# Changes to a nanobody against a cupin domain protein

The target is a cupin domain-containing protein from Enterobacterales, possibly just one domain of it: MWQDPETGYLRRHVSPGEMPVDLVSVELPANTAVPMPAISYVSRRQLIWVIEGTLTFEAGTSTYEMAAGDCLELGDPADCVFRNKTTQGCRYAVIVLRPA

The starting nanobody, numbered sequentially along its chain, is: DVQLVESGGGLVQPGGSLRLSCAASGRINDNYSTGWFRQAPGKAREFVVAITYEGYTYDAVSLEGRFTISRDNAKNTVYLQINSLRPEDTAVYYCASVDWLLYPDSRHPSGYEYWGQGTLVTVSS

A model of the two together, with the target as the first chain:
Amino acid sequence: MWQDPETGYLRRHVSPGEMPVDLVSVELPANTAVPMPAISYVSRRQLIWVIEGTLTFEAGTSTYEMAAGDCLELGDPADCVFRNKTTQGCRYAVIVLRPA
Amino acid sequence: DVQLVESGGGLVQPGGSLRLSCAASGRINDNYSTGWFRQAPGKAREFVVAITYEGYTYDAVSLEGRFTISRDNAKNTVYLQINSLRPEDTAVYYCASVDWLLYPDSRHPSGYEYWGQGTLVTVSS
């Protein structure tokens, strides 16, 4: 588990190690934005699945407003921002595919 | 536990080059990324360059590409090549590692799990 001490942004690896998929739980606090560089997403296919709250995902010039239940596959690597514009917490999962 | 040991620091002249090493030992998995950071006297620890577990690299834009990271998996060692050294590069240089699944950004020191003790680089004025 890792938490950013400045923002409270938290990541937790929740999947067992036997499967070729890693599941990461993310807690994004109210009124918080976390930038991520393109290089962070170049190596593995990933999905974002919003469990609770609302996530604004900004990638390149595109913006995706995601509500609970929404799922998005990350496209080509781009500098991006995970943003919670609301006054309530946002929880989402990141599903990471391991190479064969 | 992972242990990281930096080496290769020393006194160099402006315009010179230096290669630092970060030897890793202990339990290392296939998901870790390695970064180099530096801390000048009285300054915050700043990001220099990182290499992901799959070998992709990136650096701080302000350093103008003078810092290059490489990895030798057979030796569990990561290198920092510093070129065109300037007096402002004087700092203690640290290597650090983290499981990429927990911290994919790799640019902020607070995300790193394991740290070396540092190696001093002094560039004479």

Every structure and binding effect described here is a computed prediction, and none has been measured.

1. We begin with Leu101Thr in the nanobody's CDR3, and predicted binding is reduced. A greasy side chain becomes smaller and more polar, but neither version settles into a reliable pose, so contacts cannot tell us why. The starting sequence remains our working design.

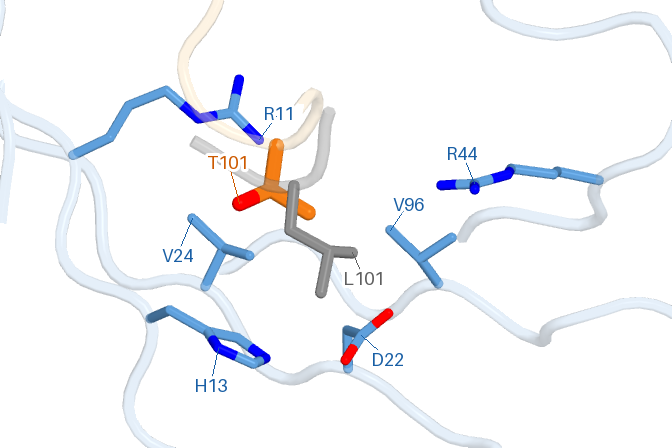
Leu101Thr near target Arg11, His13, Asp22 and Val96, with the old side chain gray, the new one orange and target residues blue. In every panel, a dashed line is a polar contact in that particular model; a bond that most other predictions lack is treated as absent in the text.

2. Ser33Leu, in CDR1, is expected to help. The complex now takes on a defined pose, although the leucine makes no consistent contact with the target. Its hydrophobic bulk may support the neighboring loops. We carry this change forward.

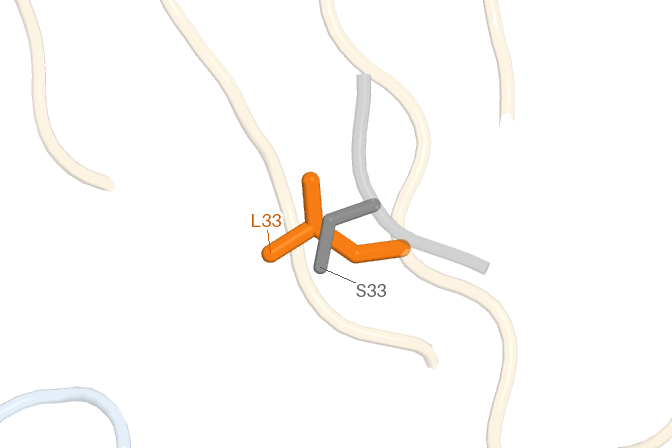
Ser33Leu, with no target residue close enough to draw.

3. With Trp100Phe in CDR3, predicted binding is essentially unchanged. Tryptophan rests against target Ile39, Ser40 and Arg44, while phenylalanine keeps only Arg44. The smaller ring seems sufficient, but offers no advantage alone, so tryptophan stays for now.

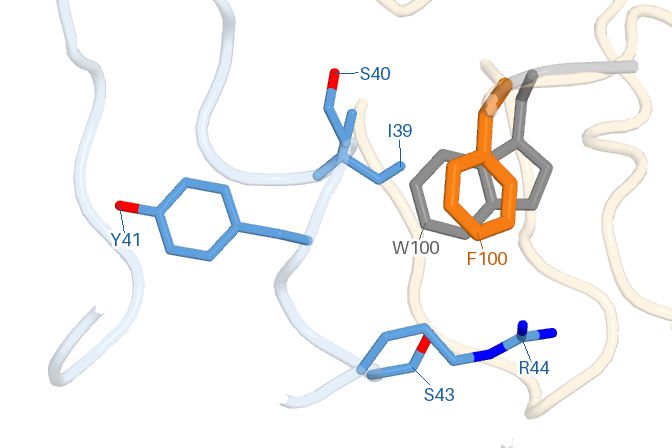
Trp100Phe beside target Ile39, Ser40 and Arg44.

4. This step combines Tyr58Leu in CDR2 with Leu101Gly and Tyr103Phe in CDR3, for a predicted loss. Beforehand, Tyr58 touches target Ile39, and Tyr103 touches target Trp2. Leu101 makes a backbone hydrogen bond to target Arg11 and packs against Asp22, Val24 and Val96. Afterward, the pose is uncertain. Glycine removes that packing side chain and may loosen the loop, but we cannot single out one change. None is kept.

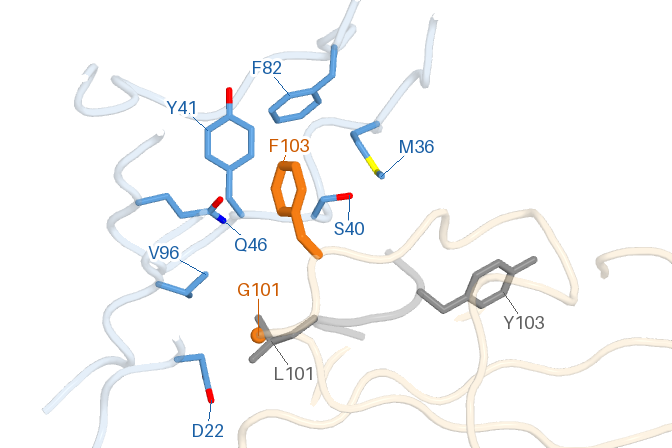
Leu101Gly and Tyr103Phe, with target residues including Asp22, Met36 and Val96.

5. Trp100Phe, Leu101Thr and His108Ser together give a predicted gain. Phe100 lies against target Ser40 and Arg44, letting go of Ile39. Thr101 keeps the backbone bond to target Arg11 and the contact with Val96, but leaves Asp22 and Val24. Position 108 has no lasting contact either way.

Elsewhere, nanobody Asp105 gains packing and a backbone-to-backbone hydrogen bond with target Pro35, and nanobody Ser106 bonds to target Ser40. Nanobody Glu54 stops packing on target Ser43 and Pro99. Smaller side chains may let CDR3 seat differently. Two of these changes did not help alone in earlier backgrounds, so the credit belongs to the set, and all three enter the working design.

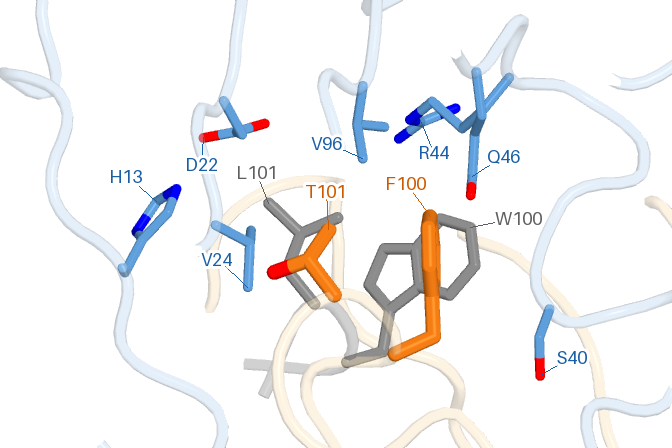
Leu101Thr and Trp100Phe near target His13, Ser40, Arg44 and Val96.

6. Back in CDR1, Leu33Pro is expected to hurt badly. In the working design, Leu33 now packs against target Ile39, a natural hydrophobic pairing. With proline, no dependable pose emerges, perhaps because it has less reach and constrains the backbone. Leucine stays.

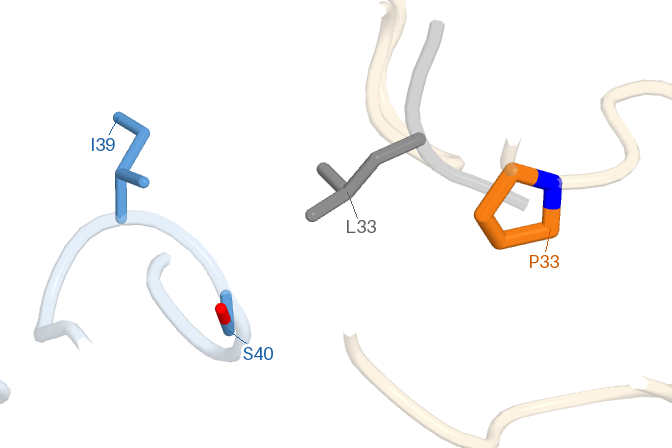
Leu33Pro next to target Ile39 and Ser40.

7. Leu33Tyr brings a large predicted loss. The contact with target Ile39 again gives way to an unresolved pose, and we keep leucine. Since it outperforms serine, proline and tyrosine, the site seems to suit a medium-sized aliphatic side chain.

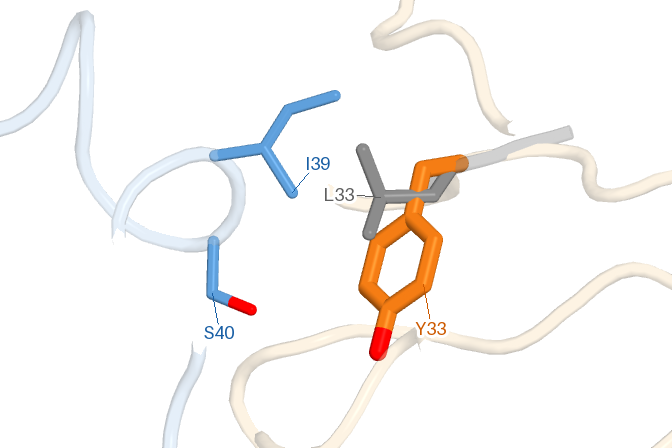
Leu33Tyr alongside target Ile39 and Ser40.

8. Next come Glu54Thr in CDR2 and Leu102Arg and Pro104Leu in CDR3, and predicted binding is sharply reduced. Glu54 has a hydrogen bond to target Ser43 and a salt bridge with Arg44. Leu102 lies along target Arg11, Arg12 and His13. Pro104 packs on target Arg11 and Met36, with a backbone bond to Ser40. The variant has no clear placement. Losing the salt bridge, putting arginine beside arginines and freeing the loop could each contribute. We drop all three.

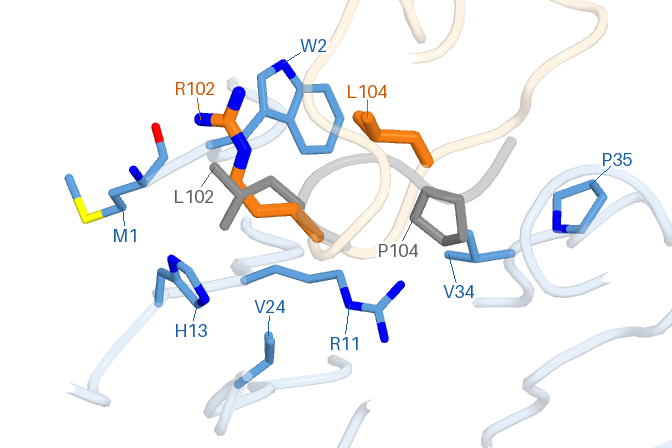
Pro104Leu and Leu102Arg, laid onto the earlier design's pose, near target Trp2, Arg11, His13 and Pro35.

9. Ala50Leu and Tyr58His in CDR2, with Gly111Trp in CDR3, are expected to hurt substantially. Ala50 only grazes target Ile39, as Gly111 does target Trp2. Tyr58 rests on target Pro37 and Ile39 and hydrogen-bonds to Asp79. After the changes, the pose is unreliable. Enlarging two tiny residues may crowd the interface, though the histidine could also matter. The working design stands.

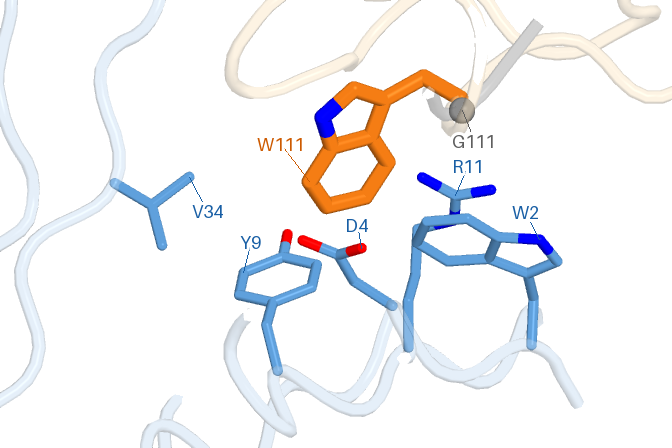
Gly111Trp with target residues including Trp2, Tyr9 and Arg11.

10. For Tyr53Trp in CDR2, the predicted loss is large. Tyr53 has no persistent target contact, yet with tryptophan the complex loses its defined pose. The contacts do not explain this, and we retain tyrosine.

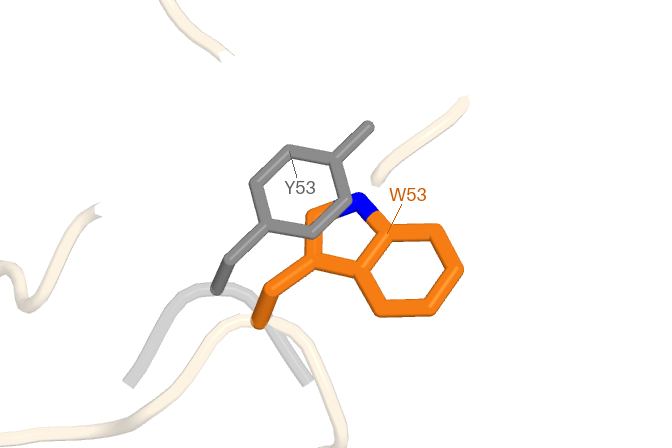
Tyr53Trp, with no target residue near enough to show.

11. Tyr58Asp is expected to help greatly. Aspartate keeps the contact with target Ile39 but gives up tyrosine's packing on Pro37 and its hydrogen bond to Asp79. Meanwhile, nanobody Glu54 regains its packing on target Ser43. A shorter side chain may let CDR2 settle more comfortably, but the contacts explain little of so large an effect. Leucine and histidine were tried here only alongside other changes, so we cannot separate size from charge. Asp58 joins the working design.

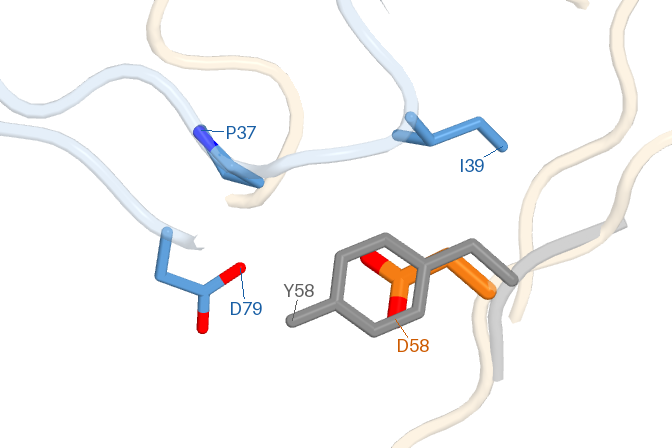
Tyr58Asp near target Pro37, Ile39 and Asp79.

12. With Tyr103Phe alone, predicted binding is greatly reduced. Both rings pack against target Trp2, so the contacts do not reveal the cause. The only chemical difference is the hydroxyl, which may support the loop or suit a partly exposed site. Tyrosine remains.

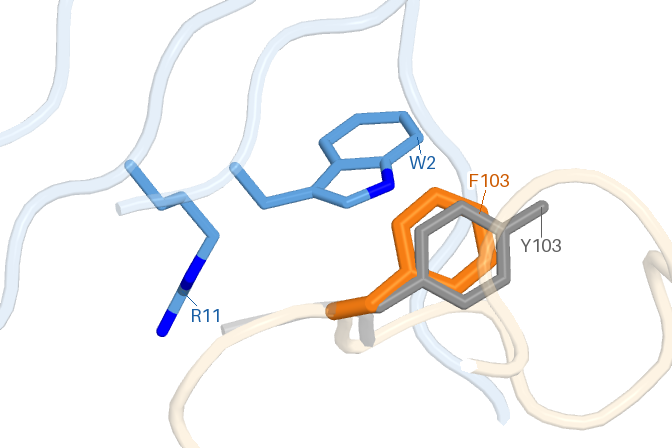
Tyr103Phe beside target Trp2 and Arg11.

13. Combining Tyr103Phe, Pro104Arg and Gly111Lys produces a large predicted loss. Tyr103 and Gly111 border target Trp2, and Pro104 engages target Arg11, Met36 and Ser40, but the variant cannot be placed reliably. New positive charges near target Arg11 may be unwelcome, although the phenylalanine alone is already predicted to be costly. We keep none of them.

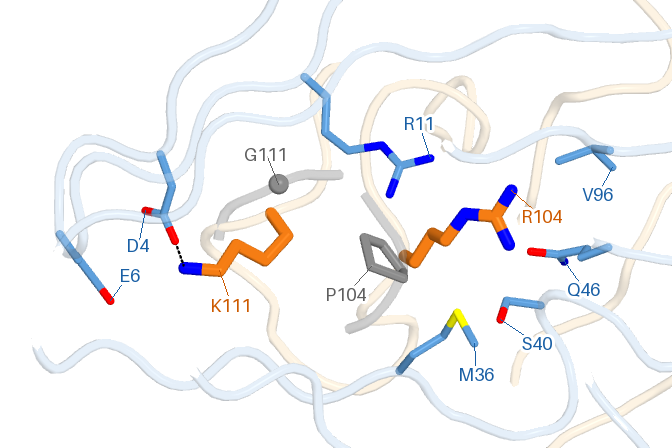
Pro104Arg and Gly111Lys among target residues including Arg11, Met36 and Ser40.

14. Gly111Ser is expected to hurt considerably. The glancing contact with target Trp2 disappears, and CDR3 shifts its grip. Nanobody Leu102 gains a backbone bond to target Arg11, and Pro104 reaches target Tyr9. However, Leu102 stops packing on target Arg11 and Arg12, and Thr101 loses a hydrogen bond that it makes to target His13 in the working design. The loop may need glycine's small size or backbone freedom, so glycine stays.

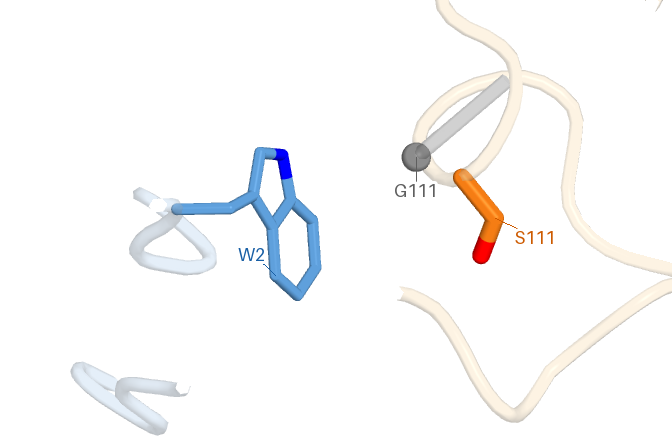
Gly111Ser near target Trp2.

15. Under Ala50Pro, Arg107Thr and Gly111Leu, predicted binding is strongly reduced. Arg107, in CDR3, lies on target Pro37 and forms a salt bridge with Asp79, which threonine cannot reproduce. The other two changes replace small residues skimming target Ile39 and Trp2. With no trustworthy pose for the variant, any of the three could be responsible, and all are set aside.

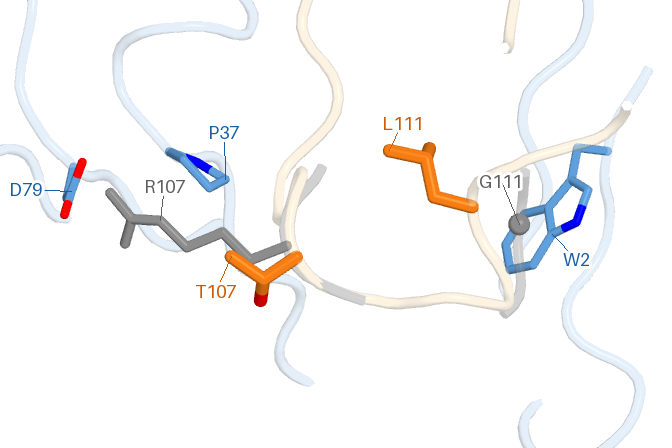
Arg107Thr and Gly111Leu, overlaid on the earlier design's pose, with target Trp2, Pro37 and Asp79.

16. Ser106Glu, in CDR3, gives a steep predicted loss. Serine hydrogen-bonds to target Ser40, whereas the glutamate variant finds no settled pose. A longer, charged side chain probably fits poorly at this close polar contact. We keep serine.

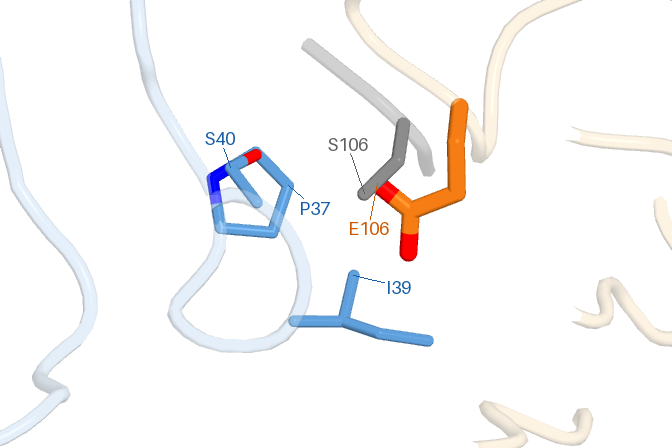
Ser106Glu near target Pro37, Ile39 and Ser40.

The best design overall is the one from step 11, carrying Ser33Leu, Tyr58Asp, Trp100Phe, Leu101Thr and His108Ser. Its interface is confidently modelled, and its predicted binding is greatly improved over the start.

Its sequence is: DVQLVESGGGLVQPGGSLRLSCAASGRINDNYLTGWFRQAPGKAREFVVAITYEGYTDDAVSLEGRFTISRDNAKNTVYLQINSLRPEDTAVYYCASVDFTLYPDSRSPSGYEYWGQGTLVTVSS

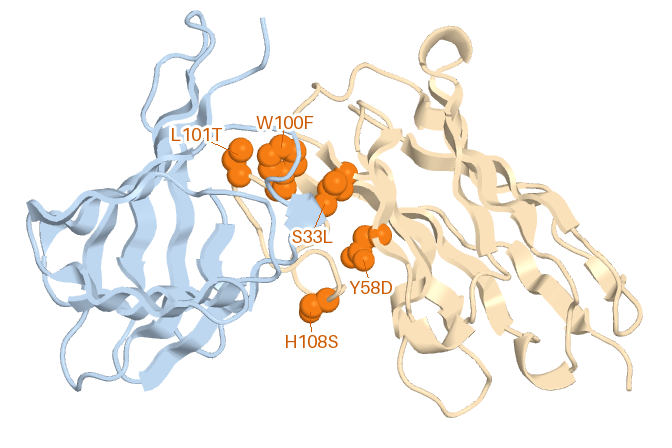
The whole final complex, with the target pale blue, the nanobody pale orange and side chains that differ from the start as orange spheres.

So what does this target want? The predictions favor a CDR3 that carries much of the interface. Phe100 covers target Ser40 and Arg44, Thr101 bonds to target Arg11 and His13, and hydrophobic Leu102 lies along that same strand. Tyr103, with its hydroxyl intact, meets target Trp2, and Pro104 rests on target Arg11 and Met36. The backbone of Asp105 pairs with target Pro35, small polar Ser106 bonds to target Ser40, and positive Arg107 pairs with target Asp79.

From the other loops, the predictions favor modest side chains around target Ile39: Leu33, Thr52 and Asp58. Polar partners surround target Arg44, through Glu54's salt bridge and hydrogen bonds from Asn31 and the backbone of Asp30, while Tyr56 covers target Val42 and Ser43. Several of these residues were never changed alone, so their roles are inferred from the model.

The predictions argue against proline or tyrosine at nanobody position 33, tryptophan at 53, phenylalanine at 103, glutamate at 106 and even a small side chain in place of Gly111. They favor close fit over added bulk, and preserving the residues that may shape the loops, even those with little target contact.